The binder covers a largely helical surface of a probable bacterial lipoate-protein ligase A, where hydrophobic side chains lie among charged ones next to a short strand and its flanking loops. It is a 113-residue nanobody (VHH), numbered sequentially along the chain rather than by an antibody scheme.

Target sequence: MVIGSFQSYRNEVDPDGVARHGITVVRRISGGGAMFMEAGNCITYSLYVPQSLVDGISFADSYAFLDAWVMAALEKLGITAFYVPLNDIATEQGKIGGAAQKRLANGGMLHHVTMSYDIDADKMVEVLRIGKEKLSDKGTRSAKKRVDPLRRQTGLARTDIIKAMQEVFTERYGATESRITDAELAIARERVQSKFGTEEWLHRVP

Starting binder: EVQLVESGGGVVQPGGSLRLSCVASRIPFRFTDMAWYRQTPGNQRDWLATIFHDGSTFYADSVKGRFTVSRDNAKNTVYLQMNSLRPEDTALYYCRDIGSRYWGQGTLVTVSS

Co-folded model of the target and the binder:
Amino acid sequence: MVIGSFQSYRNEVDPDGVARHGITVVRRISGGGAMFMEAGNCITYSLYVPQSLVDGISFADSYAFLDAWVMAALEKLGITAFYVPLNDIATEQGKIGGAAQKRLANGGMLHHVTMSYDIDADKMVEVLRIGKEKLSDKGTRSAKKRVDPLRRQTGLARTDIIKAMQEVFTERYGATESRITDAELAIARERVQSKFGTEEWLHRVP
Amino acid sequence: EVQLVESGGGVVQPGGSLRLSCVASRIPFRFTDMAWYRQTPGNQRDWLATIFHDGSTFYADSVKGRFTVSRDNAKNTVYLQMNSLRPEDTALYYCRDIGSRYWGQGTLVTVSS
Repeated sequence: MVIGSFQSYRNEVDPDGVARHGITVVRRISGGGAMFMEAGNCITYSLYVPQSLVDGISFADSYAFLDAWVMAALEKLGITAFYVPLNDIATEQGKIGGAAQKRLANGGMLHHVTMSYDIDADKMVEVLRIGKEKLSDKGTRSAKKRVDPLRRQTGLARTDIIKAMQEVFTERYGATESRITDAELAIARERVQSKFGTEEWLHRVP
Repeated sequence: EVQLVESGGGVVQPGGSLRLSCVASRIPFRFTDMAWYRQTPGNQRDWLATIFHDGSTFYADSVKGRFTVSRDNAKNTVYLQMNSLRPEDTALYYCRDIGSRYWGQGTLVTVSS
């Protein structure tokens, strides 16, 4: 389970639900709402790009600009999607994903998206407090939205959706496949110990 | 408000050609990615082609090699050149900003057998 940088843990997380199902709660560096995630139930991607890539484009329009390759991949799969302001991807059946961004002091930016593939709806209701009474006046609250996972909408395998996305990205941008290096992974583990795995960071919005 | 006006539809014989136009207004067209679709009565709209703001293109298998999408940013216009038309290409044709919910009225193409 991932909560946005500015969200109240108390407002978004059901502590009994996460304990019962063994769900790890993490706070990300980007804004936006809470997302329930499990292995194999989501499709996620991150773009790490220069801020100059979106020069002359509004913050609102930068989401559409950066996700256009995904929209084209969905069209190739027979899925007509659209943006719901500011940062959601939806079909006529409901929300399939949402984006968040973080602009960095070094001139880089993170744009990342989670799409719902196959949600355990019963578990989601037990771990998330979306649409429930406010327990804190602080932080950004998740909006209640009708979510319709891509598996139910399409009947496609998760790997077929990812393959179509990779094909469009590679054809458009000329990308080569690579992997996270051991050095990068070591830095990531250090960041878990010093920041993302700490109670201080998780509960920074009371 | 976004406005999309499709034109260039008409009646054509099998094997013929048509060029469709889509004039867009009230959008940042030079940054906007555009697509063409078609719809027959009682069916969902079928995606045909996408042209990104940088001019790169993608096509549905059903039209690849017969249809060509292009754009003129100075005129805020997207084109669909349709060649080797078949009776099954008879449909209402739409252009769209690929992230928008907005659908125009479309332009009718009839390929008479």

All structures and binding outcomes here are computer predictions, not measurements. Each candidate is built on the current lead and compared with it, beginning with the starting binder. Mutations always refer to binder residues.

## Candidate 1: Phe58 to Met

The Phe58 to Met variant is predicted to bind the target better and becomes the current lead. In CDR2, Phe58 rests against the target's Val168, Glu171 and Arg172. Methionine keeps Val168 and trades the others for Lys76, while binder Phe52 loses contact with target Trp69. A flexible hydrophobic chain may fit between these helical residues more easily than a rigid ring.

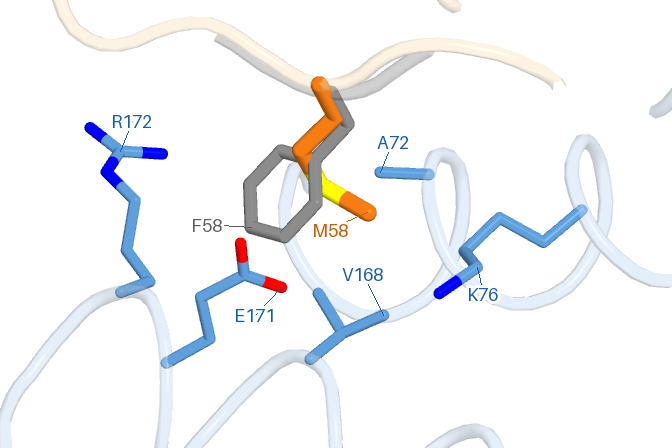
Phe58 to Met, with the old side chain in gray, the new one in orange, and target residues including Lys76, Val168, Glu171 and Arg172 in blue. Throughout, dashed lines are the polar contacts of just the one model drawn; the description keeps to bonds found in a majority of the models.

## Candidate 2: Gly99 to Asp

Introducing Gly99 to Asp impairs predicted binding. Gly99, in CDR3, forms a backbone-to-backbone hydrogen bond with Tyr83 on the target's strand. With aspartate the binder sits differently, and the residue instead forms a salt bridge with target Arg151. The new charge pair apparently does not make up for leaving the original arrangement.

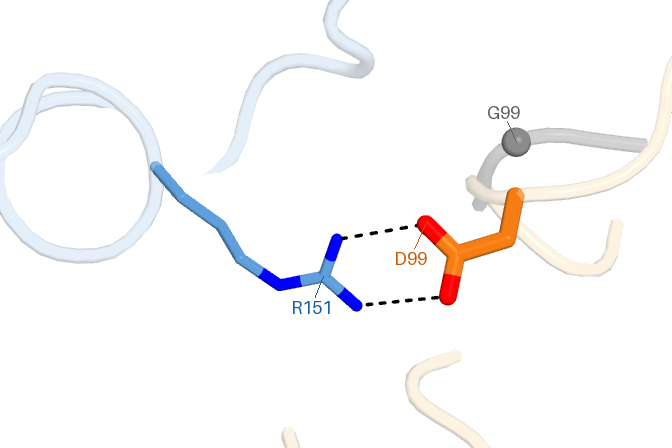
Gly99 to Asp near target Arg151, with the old binder overlaid on the new pose.

## Candidate 3: Phe31 to Tyr, Arg96 to Leu, Ser100 to Val

Together, Phe31 to Tyr, Arg96 to Leu and Ser100 to Val sharply reduce predicted target engagement, and the binder cannot be placed reliably. In the current lead, CDR1 residue Phe31 lies against target Ile57. In CDR3, Ser100 grazes target Phe82, while Arg96 forms a salt bridge with target Glu75 and a hydrogen bond to the Ala81 backbone. Leucine can make neither bond, a plausible cost, although the three effects cannot be separated.

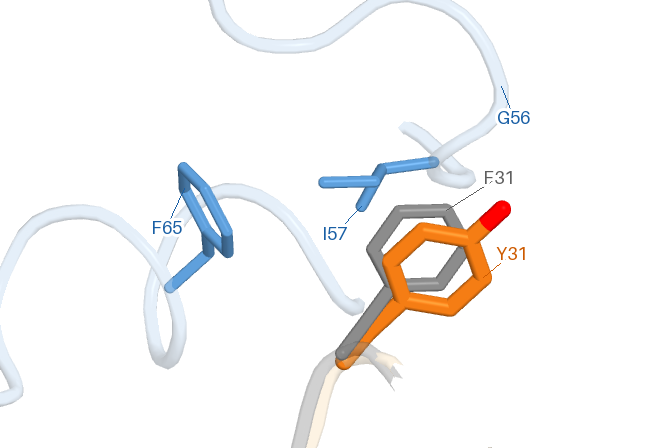
Phe31 to Tyr near target Gly56, Ile57 and Phe65, overlaid on the earlier pose.

## Candidate 4: Phe52 to Tyr, Gly99 to Glu, Arg101 to Asn

The variant with Phe52 to Tyr, Gly99 to Glu and Arg101 to Asn is expected to bind far worse, with no dependable placement. In the current lead, CDR2 residue Phe52 meets target Ala72 and Arg172, Gly99 pairs with target Tyr83, and CDR3 residue Arg101 leans on target Phe82. Adding an acid and removing a base beside the strand may be unfavorable, but this candidate singles out no mutation.

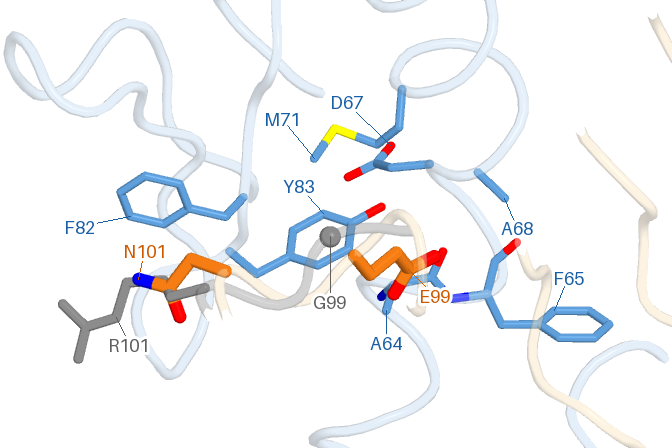
Gly99 to Glu and Arg101 to Asn near target Asp67, Met71, Phe82 and Tyr83, overlaid on the earlier pose.

## Candidate 5: Arg96 to Thr

On its own, Arg96 to Thr severely impairs predicted binding and leaves the pose uncertain. Threonine is short and uncharged, so it cannot reproduce the salt bridge to target Glu75 and is unlikely to reach the Ala81 backbone. This suggests that arginine anchors CDR3 by tying into a target helix and loop at once.

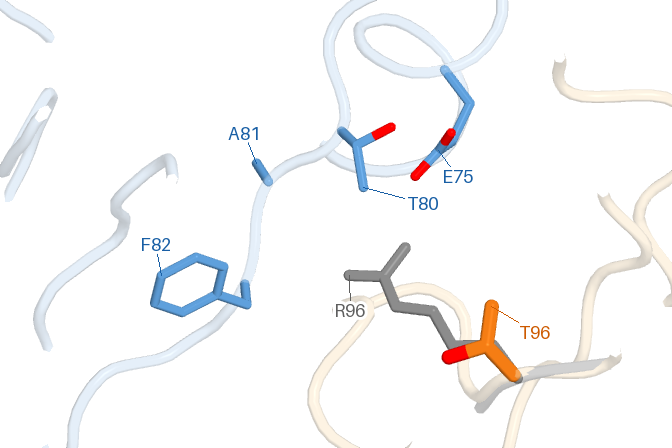
Arg96 to Thr near target Glu75 and Ala81, overlaid on the earlier pose.

## Candidate 6: Phe31 to Thr

The modelled effect of Phe31 to Thr is a large drop in engagement, without a trustworthy pose. Phenylalanine offers target Ile57 a broad nonpolar face. The smaller, partly polar threonine probably leaves that hydrophobic spot uncovered.

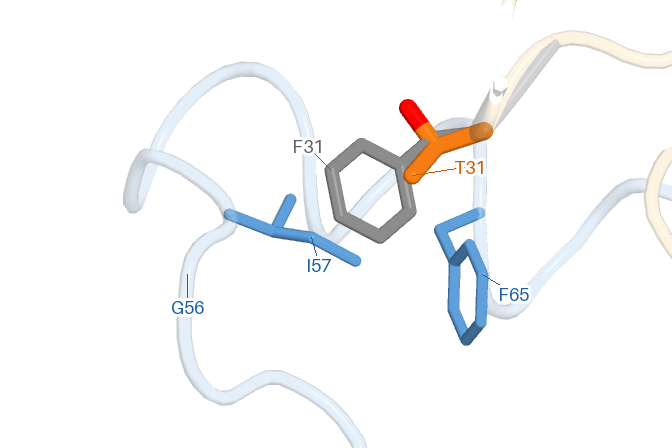
Phe31 to Thr near target Gly56, Ile57 and Phe65, overlaid on the earlier pose.

## Candidate 7: Phe52 to Gly

The Phe52 to Gly variant is predicted to bind far worse, and its position on the target is unresolved. Glycine removes the ring that lies against target Ala72 and Arg172. That likely leaves a gap between the helices and may also loosen CDR2.

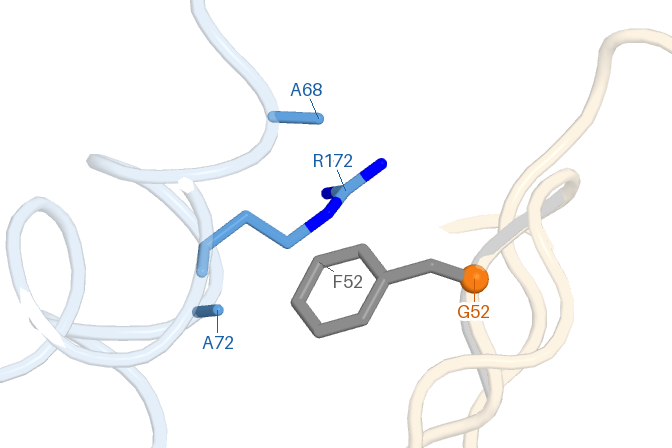
Phe52 to Gly near target Ala68, Ala72 and Arg172, overlaid on the earlier pose.

## Candidate 8: Phe31 to Tyr, Phe52 to Glu, Arg101 to Phe

Introduced together, Phe31 to Tyr, Phe52 to Glu and Arg101 to Phe greatly weaken computed binding, and no reliable complex emerges. The original residues contact target Ile57, the Ala72 and Arg172 pair, and Phe82, respectively. The variant adds a hydroxyl at a hydrophobic contact, swaps a ring for an acid and removes a positive charge. Any of these could contribute.

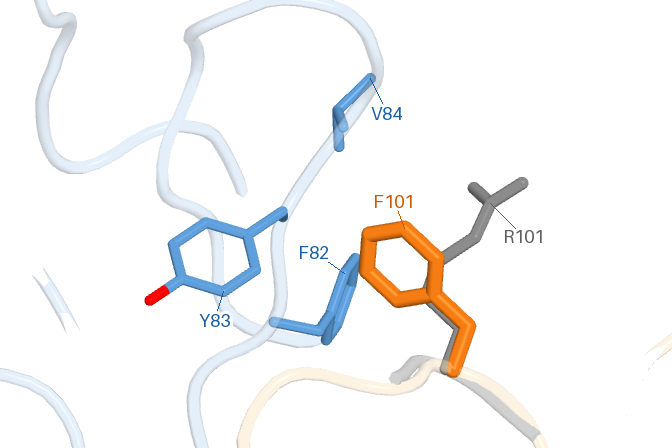
Arg101 to Phe near target Phe82, Tyr83 and Val84, overlaid on the earlier pose.

## Candidate 9: Arg101 to Asn

With Arg101 to Asn alone, predicted engagement falls far below that of the current lead, and the placement is unreliable. Arginine lies along target Phe82, where a long chain with a flat, charged tip suits the aromatic ring. Asparagine lacks both reach and charge. This mutation could by itself account for the outcome of candidate 4.

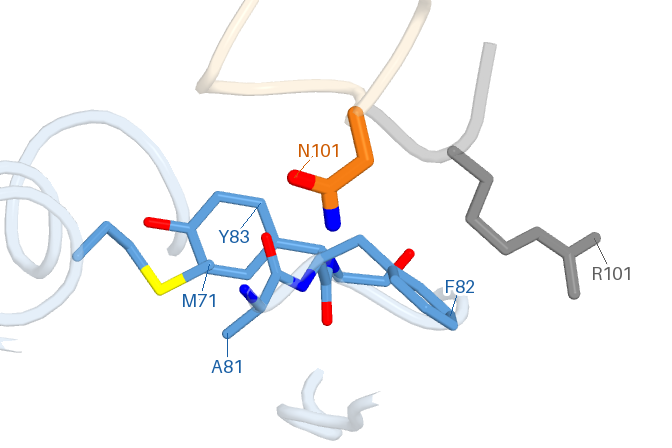
Arg101 to Asn near target Phe82 and Tyr83, overlaid on the earlier pose.

## Candidate 10: Arg96 to Trp

The Arg96 to Trp variant is expected to bind much worse and cannot be positioned with confidence. Tryptophan is large and can donate a hydrogen bond, but it has no charge to pair with target Glu75. Bulk appears to be no substitute for arginine's bonds to that residue and the Ala81 backbone.

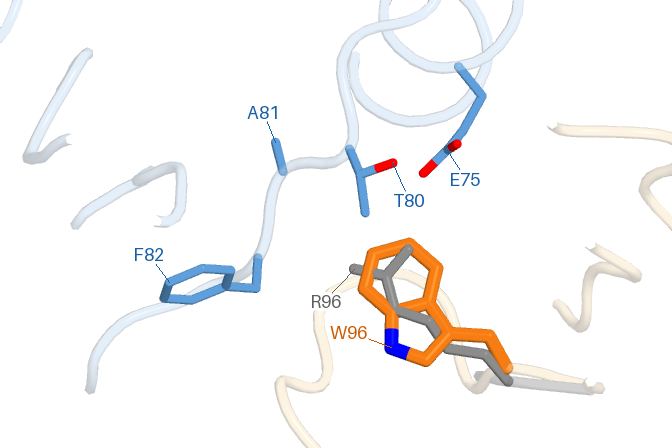
Arg96 to Trp near target Glu75, Ala81 and Phe82, overlaid on the earlier pose.

## Candidate 11: Arg101 to Phe

In this binder, Arg101 to Phe strongly impairs predicted binding and leaves the docking in doubt. A ring could in principle replace arginine against target Phe82, so nonpolar contact seems insufficient. Charge may matter: Arg101 forms a salt bridge with target Glu92 in the starting model, though not in that of the current lead.

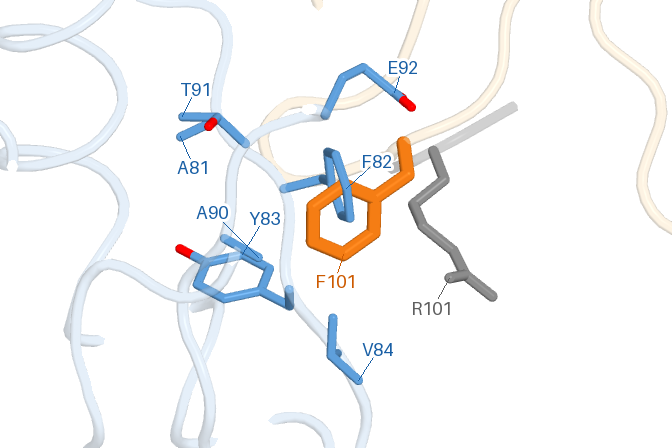
Arg101 to Phe near target Phe82, Val84 and Glu92, overlaid on the earlier pose.

## Candidate 12: Arg101 to Val

The computed effect of Arg101 to Val is a steep loss of engagement, with no settled pose. Short, branched valine offers little to lay along target Phe82. Polar, aromatic and aliphatic replacements all fare similarly, which points to arginine's combination of length and positive charge.

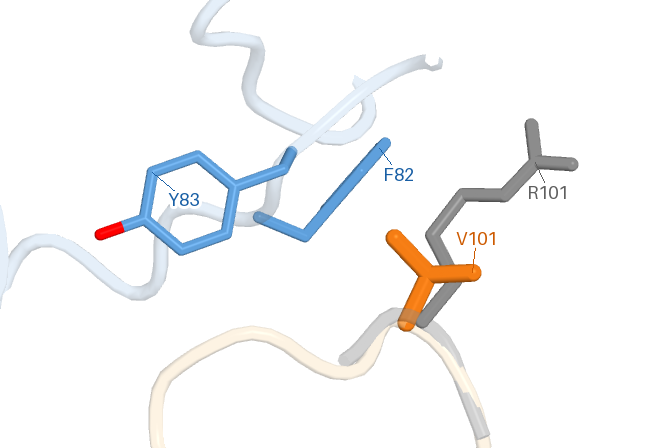
Arg101 to Val near target Phe82 and Tyr83, overlaid on the earlier pose.

## Candidate 13: Arg96 to Ser

The Arg96 to Ser variant is modelled as binding far worse, again without a credible placement. Like threonine, serine carries a hydroxyl on a short chain. It seems unable to stand in for the long, charged link to target Glu75 and the Ala81 backbone.

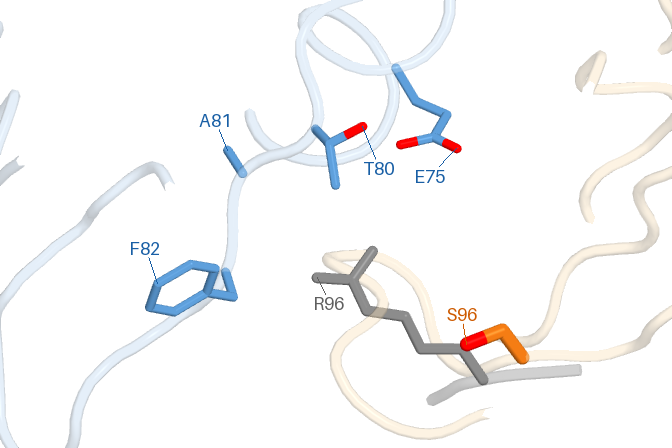
Arg96 to Ser near target Glu75, Thr80, Ala81 and Phe82.

## Candidate 14: Ser56 to Phe, Ile98 to Ser, Gly99 to Ser

Introducing Ser56 to Phe, Ile98 to Ser and Gly99 to Ser improves predicted binding, and the current lead takes on all three. In CDR2, Ser56 only brushes target Arg172, whereas phenylalanine lies against both Glu171 and Arg172. In CDR3, Ser98 gives up isoleucine's firm contact with target Met71 and sits lightly by Met71, Glu75 and Ala81. Ser99 preserves the backbone bond to target Tyr83, and binder Thr50 gains a hydrogen bond to target Glu75.

The new ring may help by covering the nonpolar stems of the two charged residues, but no mutation is tested alone.

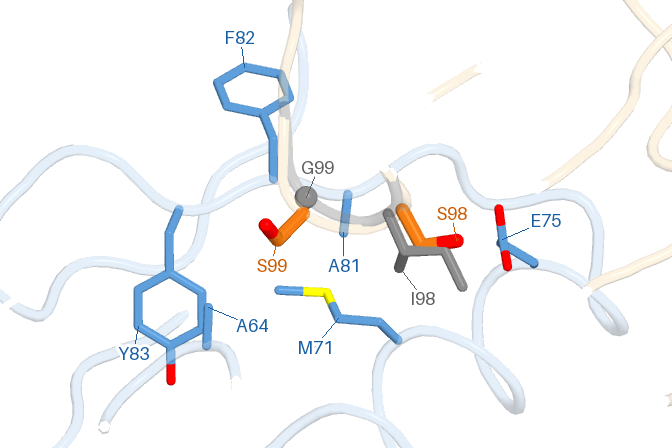
Ile98 to Ser and Gly99 to Ser near target Met71, Glu75, Ala81 and Tyr83.

## Candidate 15: Phe31 to Lys, Phe56 to Asn, Ser98 to His

Combining Phe31 to Lys, Phe56 to Asn and Ser98 to His greatly reduces predicted engagement. Phe31 now touches target Gly56, Ile57 and Phe65, and lysine keeps only the latter two. Asn56 replaces the ring's contact with target Glu171 and Arg172 with a hydrogen bond to the Arg172 backbone. His98 presses against target Met71, Ala72 and Glu75 and hydrogen bonds to Glu75. Losing both aromatic rings may outweigh these new bonds, though the individual effects are unknown.

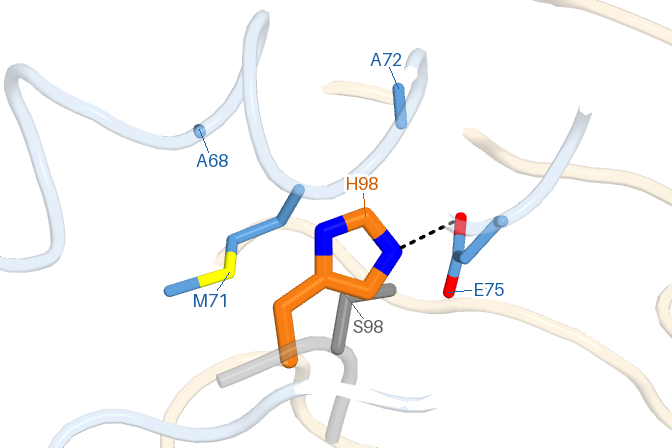
Ser98 to His near target Ala68, Met71, Ala72 and Glu75.

## Candidate 16: Asp33 to Thr

The Asp33 to Thr variant is predicted to bind better and becomes the current lead. This CDR1 position makes only slight contact with target Ala68 before and after, so its own contacts do not explain the gain. Elsewhere, binder Phe52 regains target Trp69 and binder Ser98 gains a hydrogen bond to target Glu75. Removing a negative charge beside a nonpolar patch may let these neighbors settle.

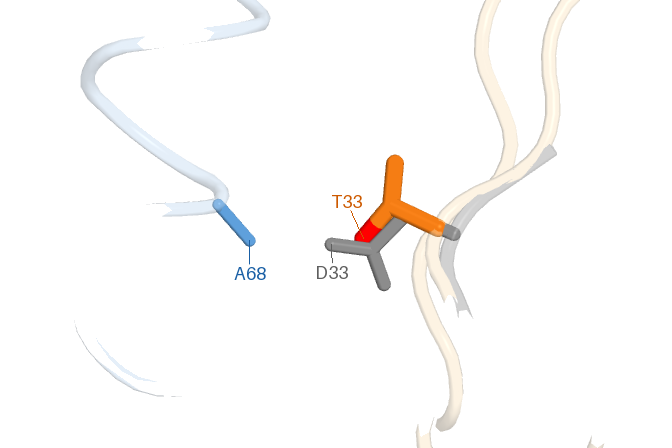
Asp33 to Thr near target Ala68.

## Candidate 17: Asp54 to Trp, Phe56 to Leu, Arg101 to Gly

Together, Asp54 to Trp, Phe56 to Leu and Arg101 to Gly badly impair expected binding, and the pose becomes uncertain. In the current lead, CDR2 residue Asp54 forms a salt bridge with target Arg172, and Phe56 covers Glu171 and Arg172. Arg101 contacts target Phe82 and again pairs with Glu92. Neither salt bridge can survive these mutations. Losing Arg101 may be enough, so little can be inferred about the other two.

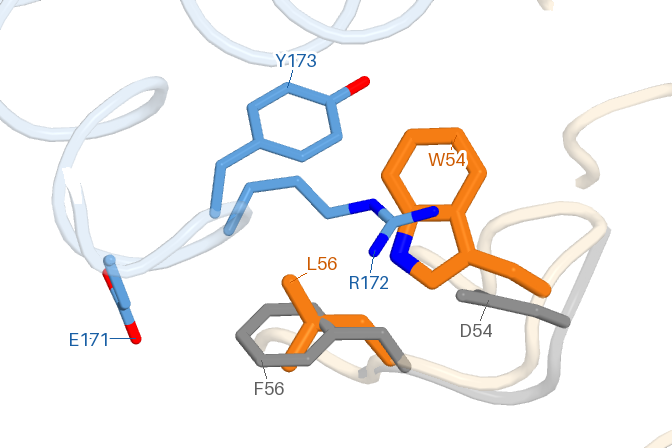
Asp54 to Trp and Phe56 to Leu near target Glu171, Arg172 and Tyr173, overlaid on the earlier pose.

## Candidate 18: Phe52 to Tyr

With Phe52 to Tyr, predicted engagement is comparable to that of the current lead, which stays unchanged. Tyrosine keeps the contacts with target Ala68, Trp69 and Arg172 but loses Ala72, which binder Met58 picks up. The ring seems to be what matters, with the hydroxyl tolerated at no clear benefit.

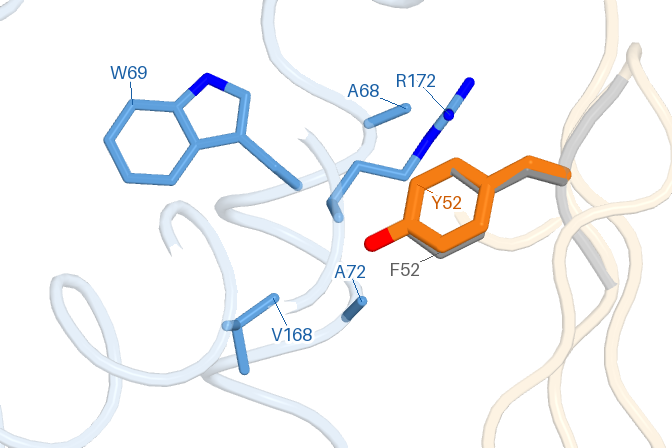
Phe52 to Tyr near target Ala68, Trp69, Ala72 and Arg172.

## The resulting design

The best design is candidate 16, carrying Asp33 to Thr, Ser56 to Phe, Phe58 to Met, Ile98 to Ser and Gly99 to Ser. It is predicted to bind far better than the starting binder, with a confidently modelled interface.

Final binder: EVQLVESGGGVVQPGGSLRLSCVASRIPFRFTTMAWYRQTPGNQRDWLATIFHDGFTMYADSVKGRFTVSRDNAKNTVYLQMNSLRPEDTALYYCRDSSSRYWGQGTLVTVSS

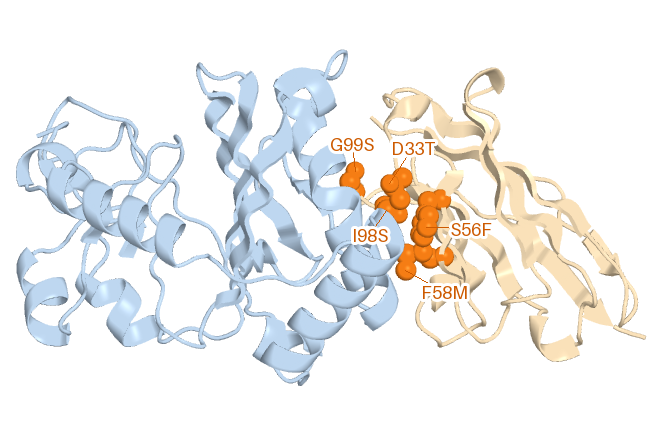
The whole final complex, with the target in pale blue, the binder in pale orange and side chains that differ from the start as orange spheres.

## What the target wants from a binder

The predictions favor arginine at binder positions 96 and 101. Arg96 engages target Glu75 and the Ala81 backbone, while Arg101 engages Phe82 and Glu92. Target Glu75 is a polar hub that also accepts hydrogen bonds from binder Tyr37, Thr50 and Ser98, and binder Trp47 lies against it.

They also favor aromatic cover: phenylalanine at binder position 31 over target Gly56, Ile57 and Phe65, and phenylalanine or tyrosine at 52 over Ala68, Trp69 and Arg172. Methionine suits position 58, by target Lys76 and Val168, and uncharged threonine suits 33. Phe56 and Asp54 both engage target Arg172, though neither is tested alone. At 99, glycine or serine preserves the backbone pairing with target Tyr83.

The changes to avoid, according to the predictions, are replacing either arginine with an uncharged residue, trading the rings at 31 and 52 for small side chains, and placing an acid at 99.